# Binding a helical site on a phage L2 protein

The target was the uncharacterized 18.2 kDa protein of Acholeplasma phage L2. Its site was a long helical stretch mixing hydrophobic and charged side chains, which a 93-residue minibinder met mainly with helices 1 and 3. All structures and binding outcomes here were computed rather than measured.

Target sequence: MQENAMEAANWALTIFFYGLSWFIAVGSIMILWPVWEYLKKKAHEQKLKGEEIIVAQAMTEQKLTIDFLREEAAVKELERLKAESLEIKERNAVEIDGIDYQGLTTIELKAKAKELGITGISRRSKNQLIEDIKQALIEQAVETENVVLNDDAHAHAVASV

Starting binder: SDDDEERQKEVQRRENEKLDRHEKVVDVAEEFADSLSDDNEDIKKRLKELAKSYKENRKALRKEEDPEGIEKLVEENSELVEKLMDIIEELNQ

Predicted complex (target, then binder):
């Protein structure tokens, strides 16, 4: 008689503890599920931030490369403008004199070189003399441009006298 | 690891080449400004100020490690490029 009551009490306690364990397991899942979802969301956000940094670095590098190409084009344009200015000055020097130096004799070239103040002319070839004369005319054209600005003012003053 | 180190060397070499080419811009701008007569004083002054700004931007780029700082310096360089293009446009008129 007491054996049956004690066995029934053991069985009831067993069922109770299995039920309680199941309730705790379900309750734990319901509490921990929002925490797990939050952690998954945070990990995904960190991955996206990493990808955004990589894309931003690539775009910055591309922009610098494009700006380099624009700077290189600007450098070529500045060099072109400098060469064009020098060519105009060189052409103006030749136009001022108007002489076909290839048609002159070596004696005439030496006389012209001496007139321009060029030294060491006795040993120079005809082509060398022509180059030296052209260079000196370019130098005089540059000086004449500066003097013409002053001569316009000076010539104005002289004419007024 | 050897592959990673070699890749980093190549990236660094490319960055240094870009920075060296920026140095050419400064040299050419200063030379052109020096070749201008005093009649073009406005353009001469603007070119010299631009060359100075390029030098400072380049110094900052060599030292900057923060990606946001690099982005800011690259934007500043783009503004300098725009100013340079404006000066060239004026010279062609």
């Amino acid at each position: 008689m007491q054996e049956n009551a004690m066995e029934a009490a053991n069985w009831a306690l067993t069922i109770f503890f299995y039920g309680l364990s199941w309730f705790i397991a379900v309750g734990s899942i319901m509490i921990l599920w929002p925490v797990w979802e939050y952690l998954k969301k945070k990990a995904h956000e960190q991955k996206l931030k990493g990808e955004e940094i990589i894309v931003a670095q690539a775009m910055t590098e591309q922009k610098l490369t494009i700006d380099f190409l624009r700077e290189e084009a600007a450098v070529k344009e500045l060099e072109r403008l400098k060469a064009e200015s020098l060519e105009i000055k060189e052409r103006n020097a030749v136009e001022i004199d108007g002489i076909d130096y290839q048609g002159l004799t070596t004696i005439e070239l030496k006389a012209k070189a001496k007139e321009l103040g060029i030294t060491g002319i006795s040993r120079r070839s005809k082509n060398q003399l022509i180059e030296d004369i052209k260079q000196a005319l370019i130098e005089q054209a540059v000086e004449t441009e500066n003097v013409v600005l002053n001569d316009d003012a000076h010539a104005h003053a002289v004419a007024s006298v | 690891s050897d592959d990673d180190e070699e890749r980093q060397k190549e990236v660094q070499r490319r960055e240094n080449e870009k920075l060296d080419r920026h140095e050419k811009v400064v040299d050419v701008a200063e030379e052109f400004a020096d070749s201008l007569s005093d009649d073009n004083e406005d353009i001469k002054k603007r070119l010299k100020e631009l060359a100075k700004s390029y030098k400072e931007n380049r110094k900052a780029l060599r030292k900057e490690e923060d990606p946001e700082g690099i982005e800011k310096l690259v934007e500043e360089n783009s503004e300098l490029v725009e100013k340079l293009m404006d000066i060239i446009e004026e010279l062609n008129q």

The site ran from target Ile53 to Lys82. Each candidate was made from the best design so far, and its changes were carried forward only if it ranked higher.

## Helices 1 and 3 along the site

Candidate 1 changed valine 28 to phenylalanine, glutamate 71 to aspartate and valine 74 to isoleucine: predicted to be a far poorer binder than the start. Binder Val28 had rested on target Val75 and Leu78, and binder Val74 on target Thr60, Lys63 and Leu64, while binder Glu71 only grazed that threonine. The variant could not be placed reliably, so its contacts were unknown. Enlarging either valine may have crowded the interface.

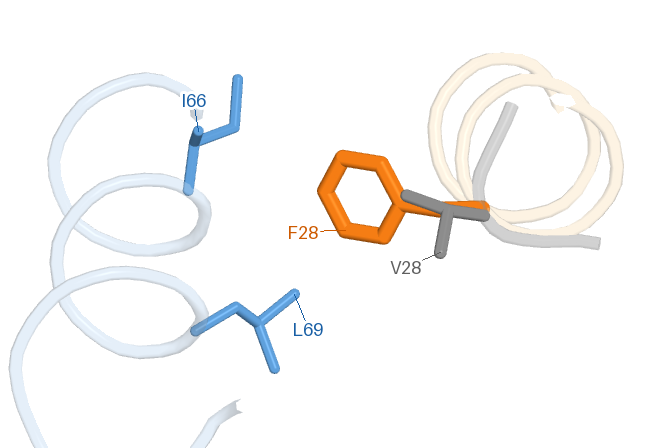
Valine 28 to phenylalanine near target Ile66 and Leu69, with the old side chain gray, the new one orange and target residues blue. In every panel, a dashed line is a polar contact in that particular model; a bond that most other predictions lack is treated as absent in the text.

Swapped into the starting design, lysine 18 to leucine, proline 67 to leucine and glutamate 75 to aspartate boosted predicted binding. Position 18 traded a salt bridge with target Glu61 for packing against target Phe68, a natural partner for leucine. Binder Leu67 settled against target Gln57, which proline had hardly reached, and binder Asp75 kept the salt bridge to target Lys63. Added nonpolar contact plausibly helped, though no change was tested alone. All three were carried forward.

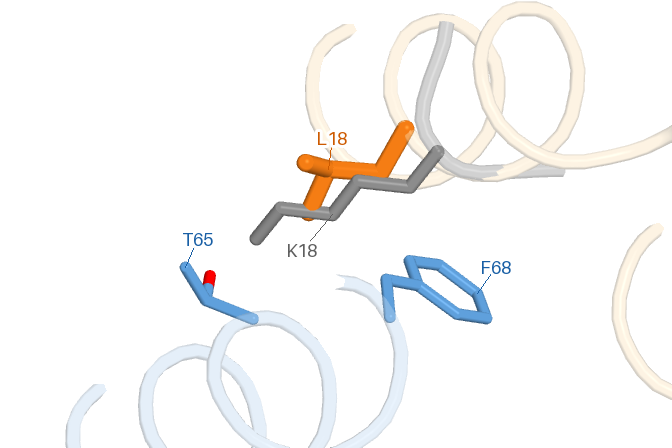
Lysine 18 to leucine, with target Thr65 and Phe68.

With valine 11 to methionine, alanine 29 to isoleucine and asparagine 77 to histidine, candidate 3 was expected to come out slightly ahead of the best design so far. Binder His77 preserved the hydrogen bond to target Glu71 and laid its ring against target Leu64, Asp67 and Phe68. The longer binder Met11 lay along target Gln57, Thr60 and Glu61, while position 29 still only brushed target Leu78. Either the ring or the methionine could explain the gain, and all three changes stayed.

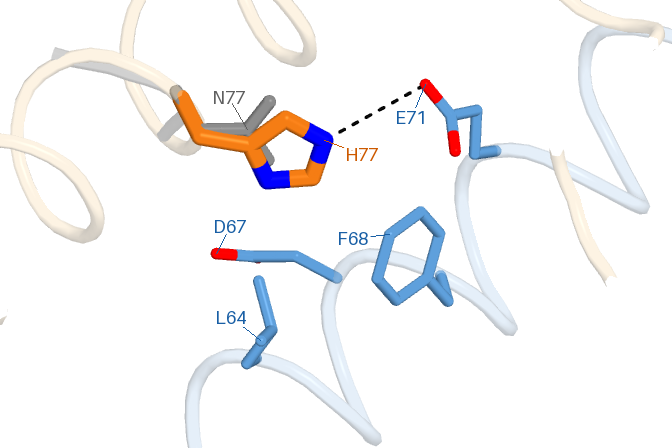
Asparagine 77 to histidine, with target Leu64, Asp67, Phe68 and Glu71.

For glutamate 15 to isoleucine, the prediction in brief was slightly better. The glutamate had scarcely met target Leu64, whereas isoleucine packed against it. Pairing two hydrophobic side chains apparently outweighed losses elsewhere, including the polar links from binder Tyr54 and Arg58 to target Glu71. The isoleucine was kept.

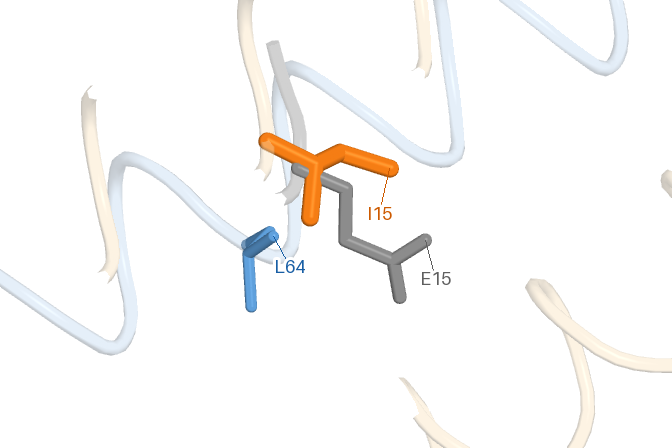
Glutamate 15 to isoleucine, with target Leu64.

## Helix 3 opposite target Gln57 to Arg70

Candidate 5 changed leucine 67 to threonine: predicted to be on par with the best design so far. Threonine still leaned on target Gln57 and added a hydrogen bond to it, while binder Met85 lost its packing farther along. This edge position seemed to accept polar and nonpolar side chains alike, and leucine stayed.

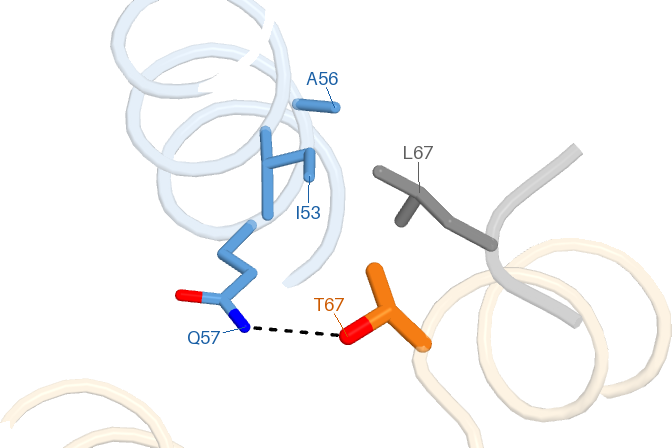
Leucine 67 to threonine, with target Ile53, Ala56 and Gln57.

Introduced into the best design so far, serine 78 to histidine slightly improved modelled binding. Serine had offered just a hydrogen bond to target Asp67. Histidine retained it and also packed against that aspartate and target Lys63. The likely benefit was covering more surface without abandoning a polar partner, and the change was carried forward.

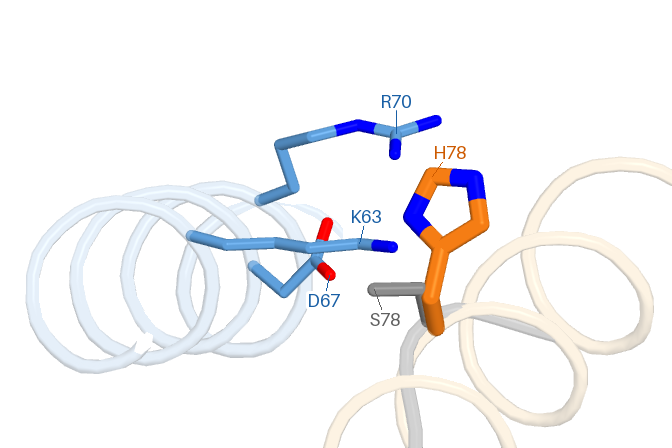
Serine 78 to histidine, with target Lys63, Asp67 and Arg70.

Arginine 7 to leucine, leucine 18 to histidine and valine 81 to glutamate were together expected to finish level with the best design so far. Position 7 stayed on target Ile54, and position 18 held target Phe68 but let go of target Leu64. Binder Glu81 extended the valine's contact with target Arg70 to target Asp67 and Glu71, bringing its negative charge close to the aspartate's. Extra packing and repulsion may have cancelled, and nothing was kept.

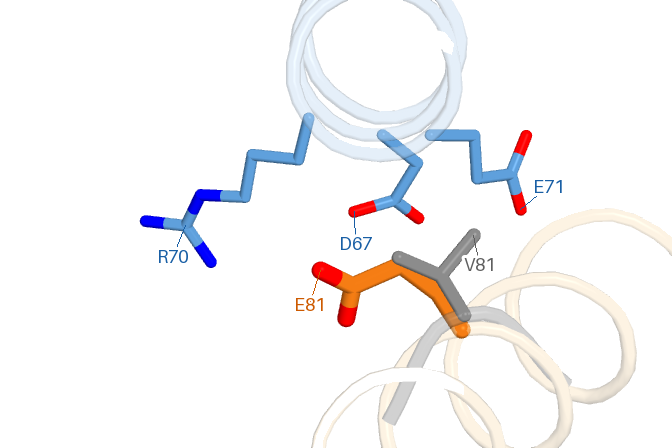
Valine 81 to glutamate, with target Asp67, Arg70 and Glu71.

The computed verdict on valine 74 to methionine was far worse. Methionine touched the same target residues as valine, Thr60, Lys63 and Leu64, but the neighbouring salt bridge from binder Asp75 to target Lys63 disappeared. A reasonable inference is that the longer side chain fitted poorly in a space suited to valine and disturbed its surroundings. Valine stayed, and the result cast suspicion on the isoleucine here in candidate 1.

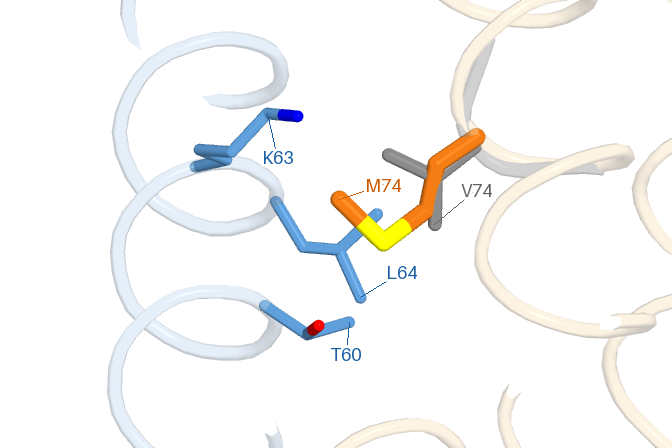
Valine 74 to methionine, with target Thr60, Lys63 and Leu64.

## The polar flanks of the site

Candidate 9 changed asparagine 16 to aspartate, arginine 58 to methionine and glutamate 82 to aspartate: predicted to bind more poorly than the best design so far. Position 16 had no stable target contact in either form, and position 58 lost its faint touch on target Phe68 and Glu71. Binder Asp82 maintained the salt bridge to target Arg70. Elsewhere, binder Met11 and Ile15 lost some packing, which may have mattered, but the contacts did not single out a responsible change. The set was dropped.

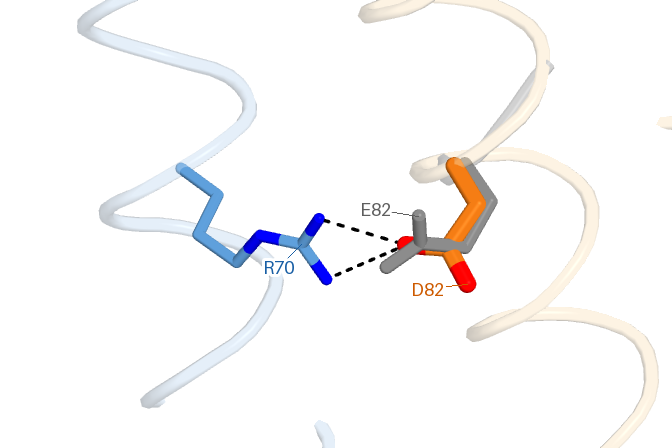
Glutamate 82 to aspartate, with target Arg70.

Placed in the best design so far, isoleucine 70 to glutamine left predicted binding about the same. Both side chains merely skimmed target Thr60, so their difference in polarity probably had little to act on. Isoleucine remained.

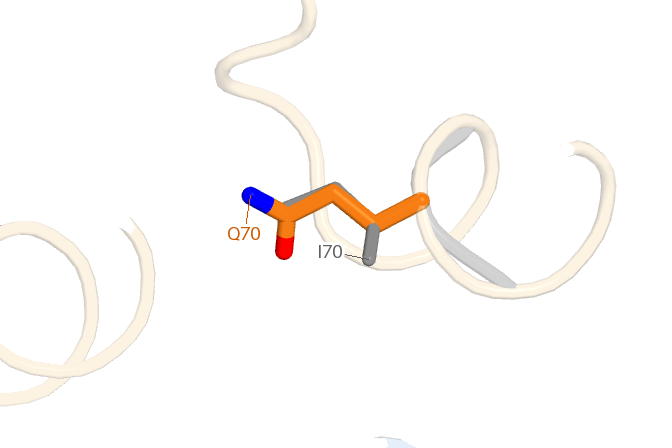
Isoleucine 70 to glutamine, with no target residue near enough to draw.

With methionine 11 to glutamine, isoleucine 15 to leucine and aspartate 75 to glutamate, candidate 11 was expected to tie with the best design so far. Binder Gln11 gave up target Thr60 but added hydrogen bonds to its packing on target Gln57 and Glu61. Binder Leu15 hardly reached target Leu64, and either acid at position 75 paired with target Lys63. New hydrogen bonds may have offset looser packing. None of these changes was adopted.

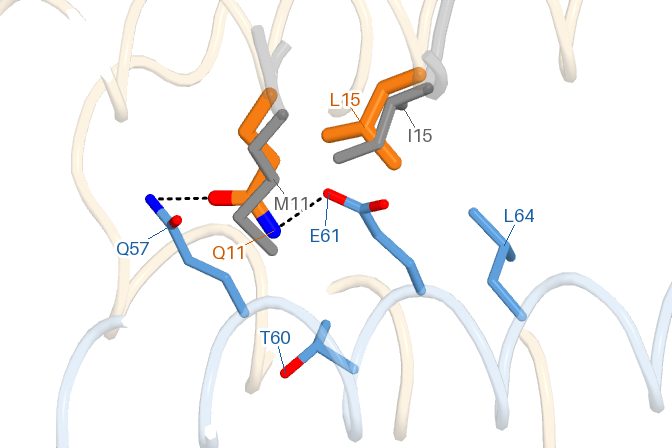
Methionine 11 to glutamine and isoleucine 15 to leucine, with target Gln57, Thr60, Glu61 and Leu64.

For histidine 22 to leucine, glutamate 71 to glutamine and valine 81 to serine, the prediction in a word was neutral. Binder Leu22 held target Phe68 but lost target Glu72, and binder Gln71 sat on target Thr60 as the glutamate had. Position 81 shifted from target Arg70 to target Asp67 and Glu71. Each position still found a partner, perhaps explaining the tie, and the earlier residues stayed.

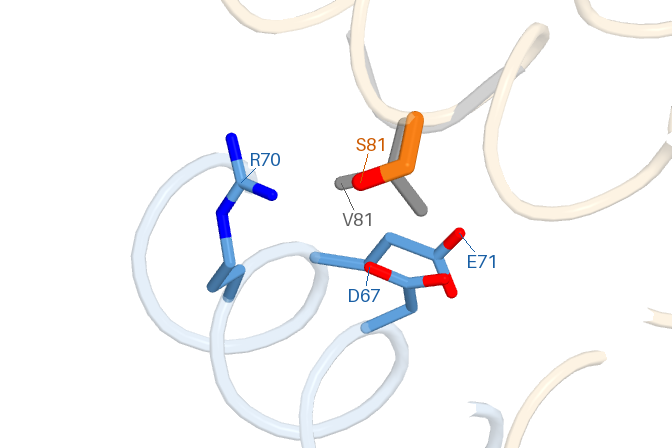
Valine 81 to serine, with target Asp67, Arg70 and Glu71.

Candidate 13 changed leucine 67 to isoleucine: modelled as binding about as well as the best design so far. Both isomers rested against target Gln57. As with threonine, exact shape seemed to matter little here, and leucine was retained.

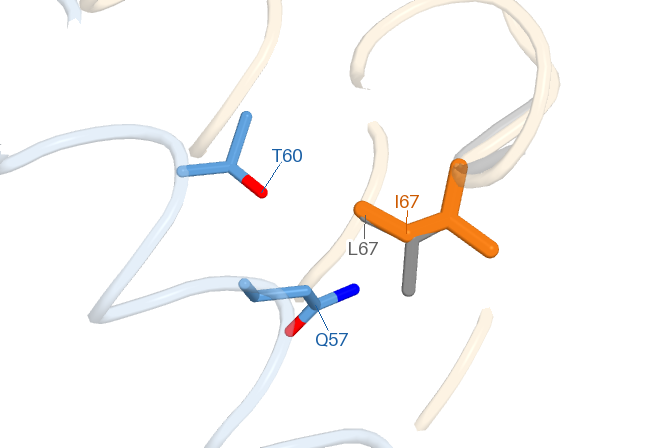
Leucine 67 to isoleucine, with target Gln57 and Thr60.

## Around target Phe68 and Glu71

Swapped in together, leucine 18 to asparagine, histidine 22 to phenylalanine and glutamate 31 to phenylalanine did not appreciably alter predicted binding. Binder Asn18 kept target Phe68 but not Leu64, and binder Phe22 covered target Phe68 and Glu72 like the histidine ring before it. Position 31 lost its salt bridge to target Lys82, while one appeared between binder Lys24 and target Glu79, possibly compensating. The changes were not kept.

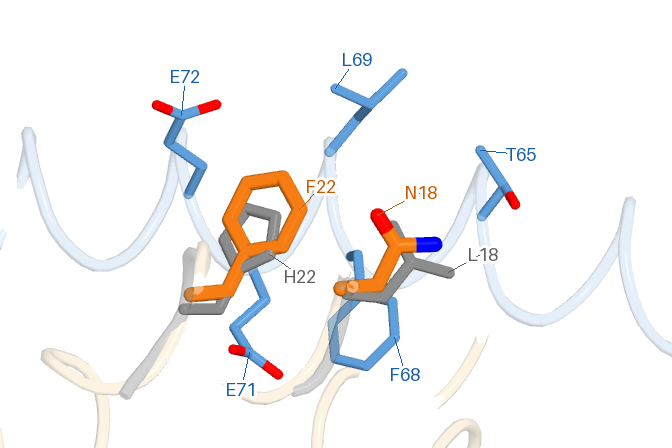
Histidine 22 to phenylalanine and leucine 18 to asparagine, with target Thr65, Phe68, Leu69, Glu71 and Glu72.

Histidine 78 to serine, valine 81 to serine and glutamate 82 to aspartate were expected to come out even with the best design so far. Binder Ser78 lost the ring's packing but still hydrogen-bonded to target Asp67, and binder Asp82 still paired with target Arg70. Binder Ser81 left that arginine and, along with binder Tyr54, gained a hydrogen bond to target Glu71. Those bonds may have made up for the histidine's small advantage, but the set was not carried forward.

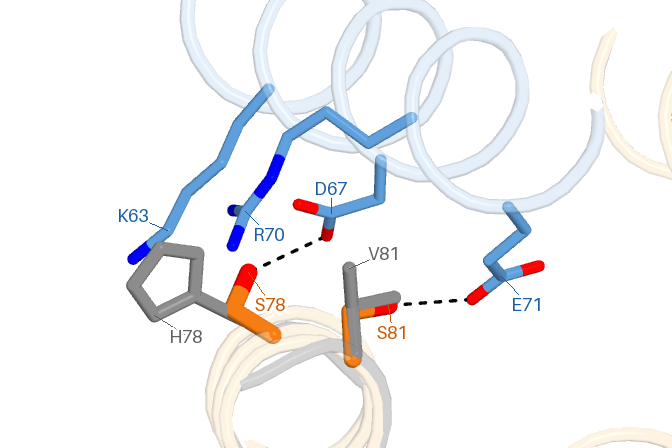
Histidine 78 to serine and valine 81 to serine, with target Lys63, Asp67, Arg70 and Glu71.

For valine 74 to phenylalanine, histidine 77 to isoleucine and glutamate 82 to glutamine, the short version of the prediction was far worse. No dependable bound arrangement emerged, leaving only the old contacts to reason from. Isoleucine could not supply the histidine's hydrogen bond to target Glu71, nor glutamine the salt bridge to target Arg70. A bulky ring against target Thr60, Lys63 and Leu64 was also a strong suspect, given the methionine result at position 74. All three were discarded.

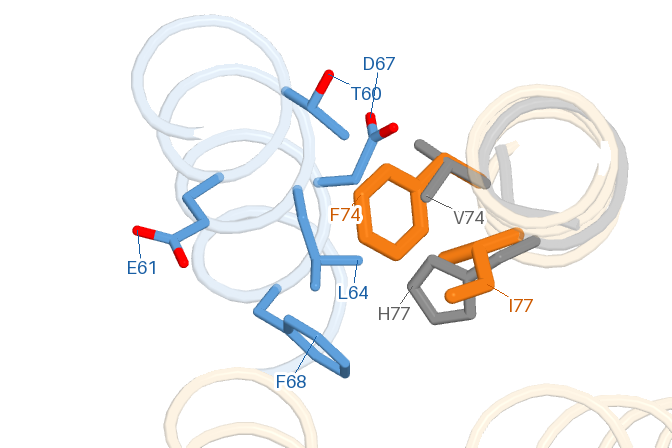
Valine 74 to phenylalanine and histidine 77 to isoleucine, with target Thr60, Glu61, Leu64, Asp67 and Phe68.

Candidate 17 changed valine 25 to leucine: predicted to match the best design so far. Leucine kept the valine's contacts with target Glu71 and Val75 and reached target Glu72, which binder His22 lost in turn. Contact seemed redistributed more than increased, and valine stayed.

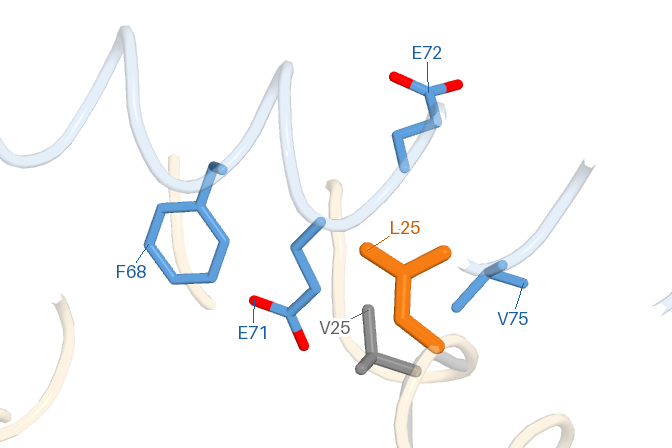
Valine 25 to leucine, with target Phe68, Glu71, Glu72 and Val75.

## The whole interface

The best design overall was candidate 6, predicted to bind far better than the start, with moderate confidence in its modelled interface. It differed from the starting binder by Met11, Ile15, Leu18, Ile29, Leu67, Asp75, His77 and His78.

Final binder: SDDDEERQKEMQRRINELLDRHEKVVDVIEEFADSLSDDNEDIKKRLKELAKSYKENRKALRKEEDLEGIEKLVDEHHELVEKLMDIIEELNQ

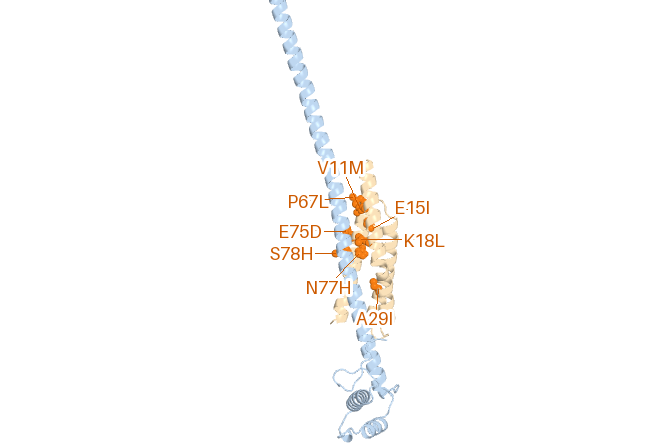
The final complex, with the target pale blue, the binder pale orange and side chains that differ from the start as orange spheres.

The predictions favored a compact valine at binder position 74, against target Thr60, Lys63 and Leu64. Nearby, they favored histidines at 77 and 78, which combined packing with hydrogen bonds to target Glu71 and Asp67. On helix 1 they favored isoleucine at 15 and leucine at 18 over target Leu64 and Phe68, plus a long side chain at 11. Only the gains at 15 and 78 were isolated, both were slight, and polar replacements at 11 and 18 were tolerated in combinations.

Acids at binder positions 75 and 82 paired with target Lys63 and Arg70. Binder Phe32, Leu84, Met85, Ile88 and Leu91 covered the end of the site around target Ala74, Leu78 and Leu81, but were never varied. Binder positions 22, 25, 67, 70 and 81 accepted substitutions without a net gain. The clearest thing to avoid was extra bulk at position 74, since every candidate that enlarged it was predicted to bind far worse.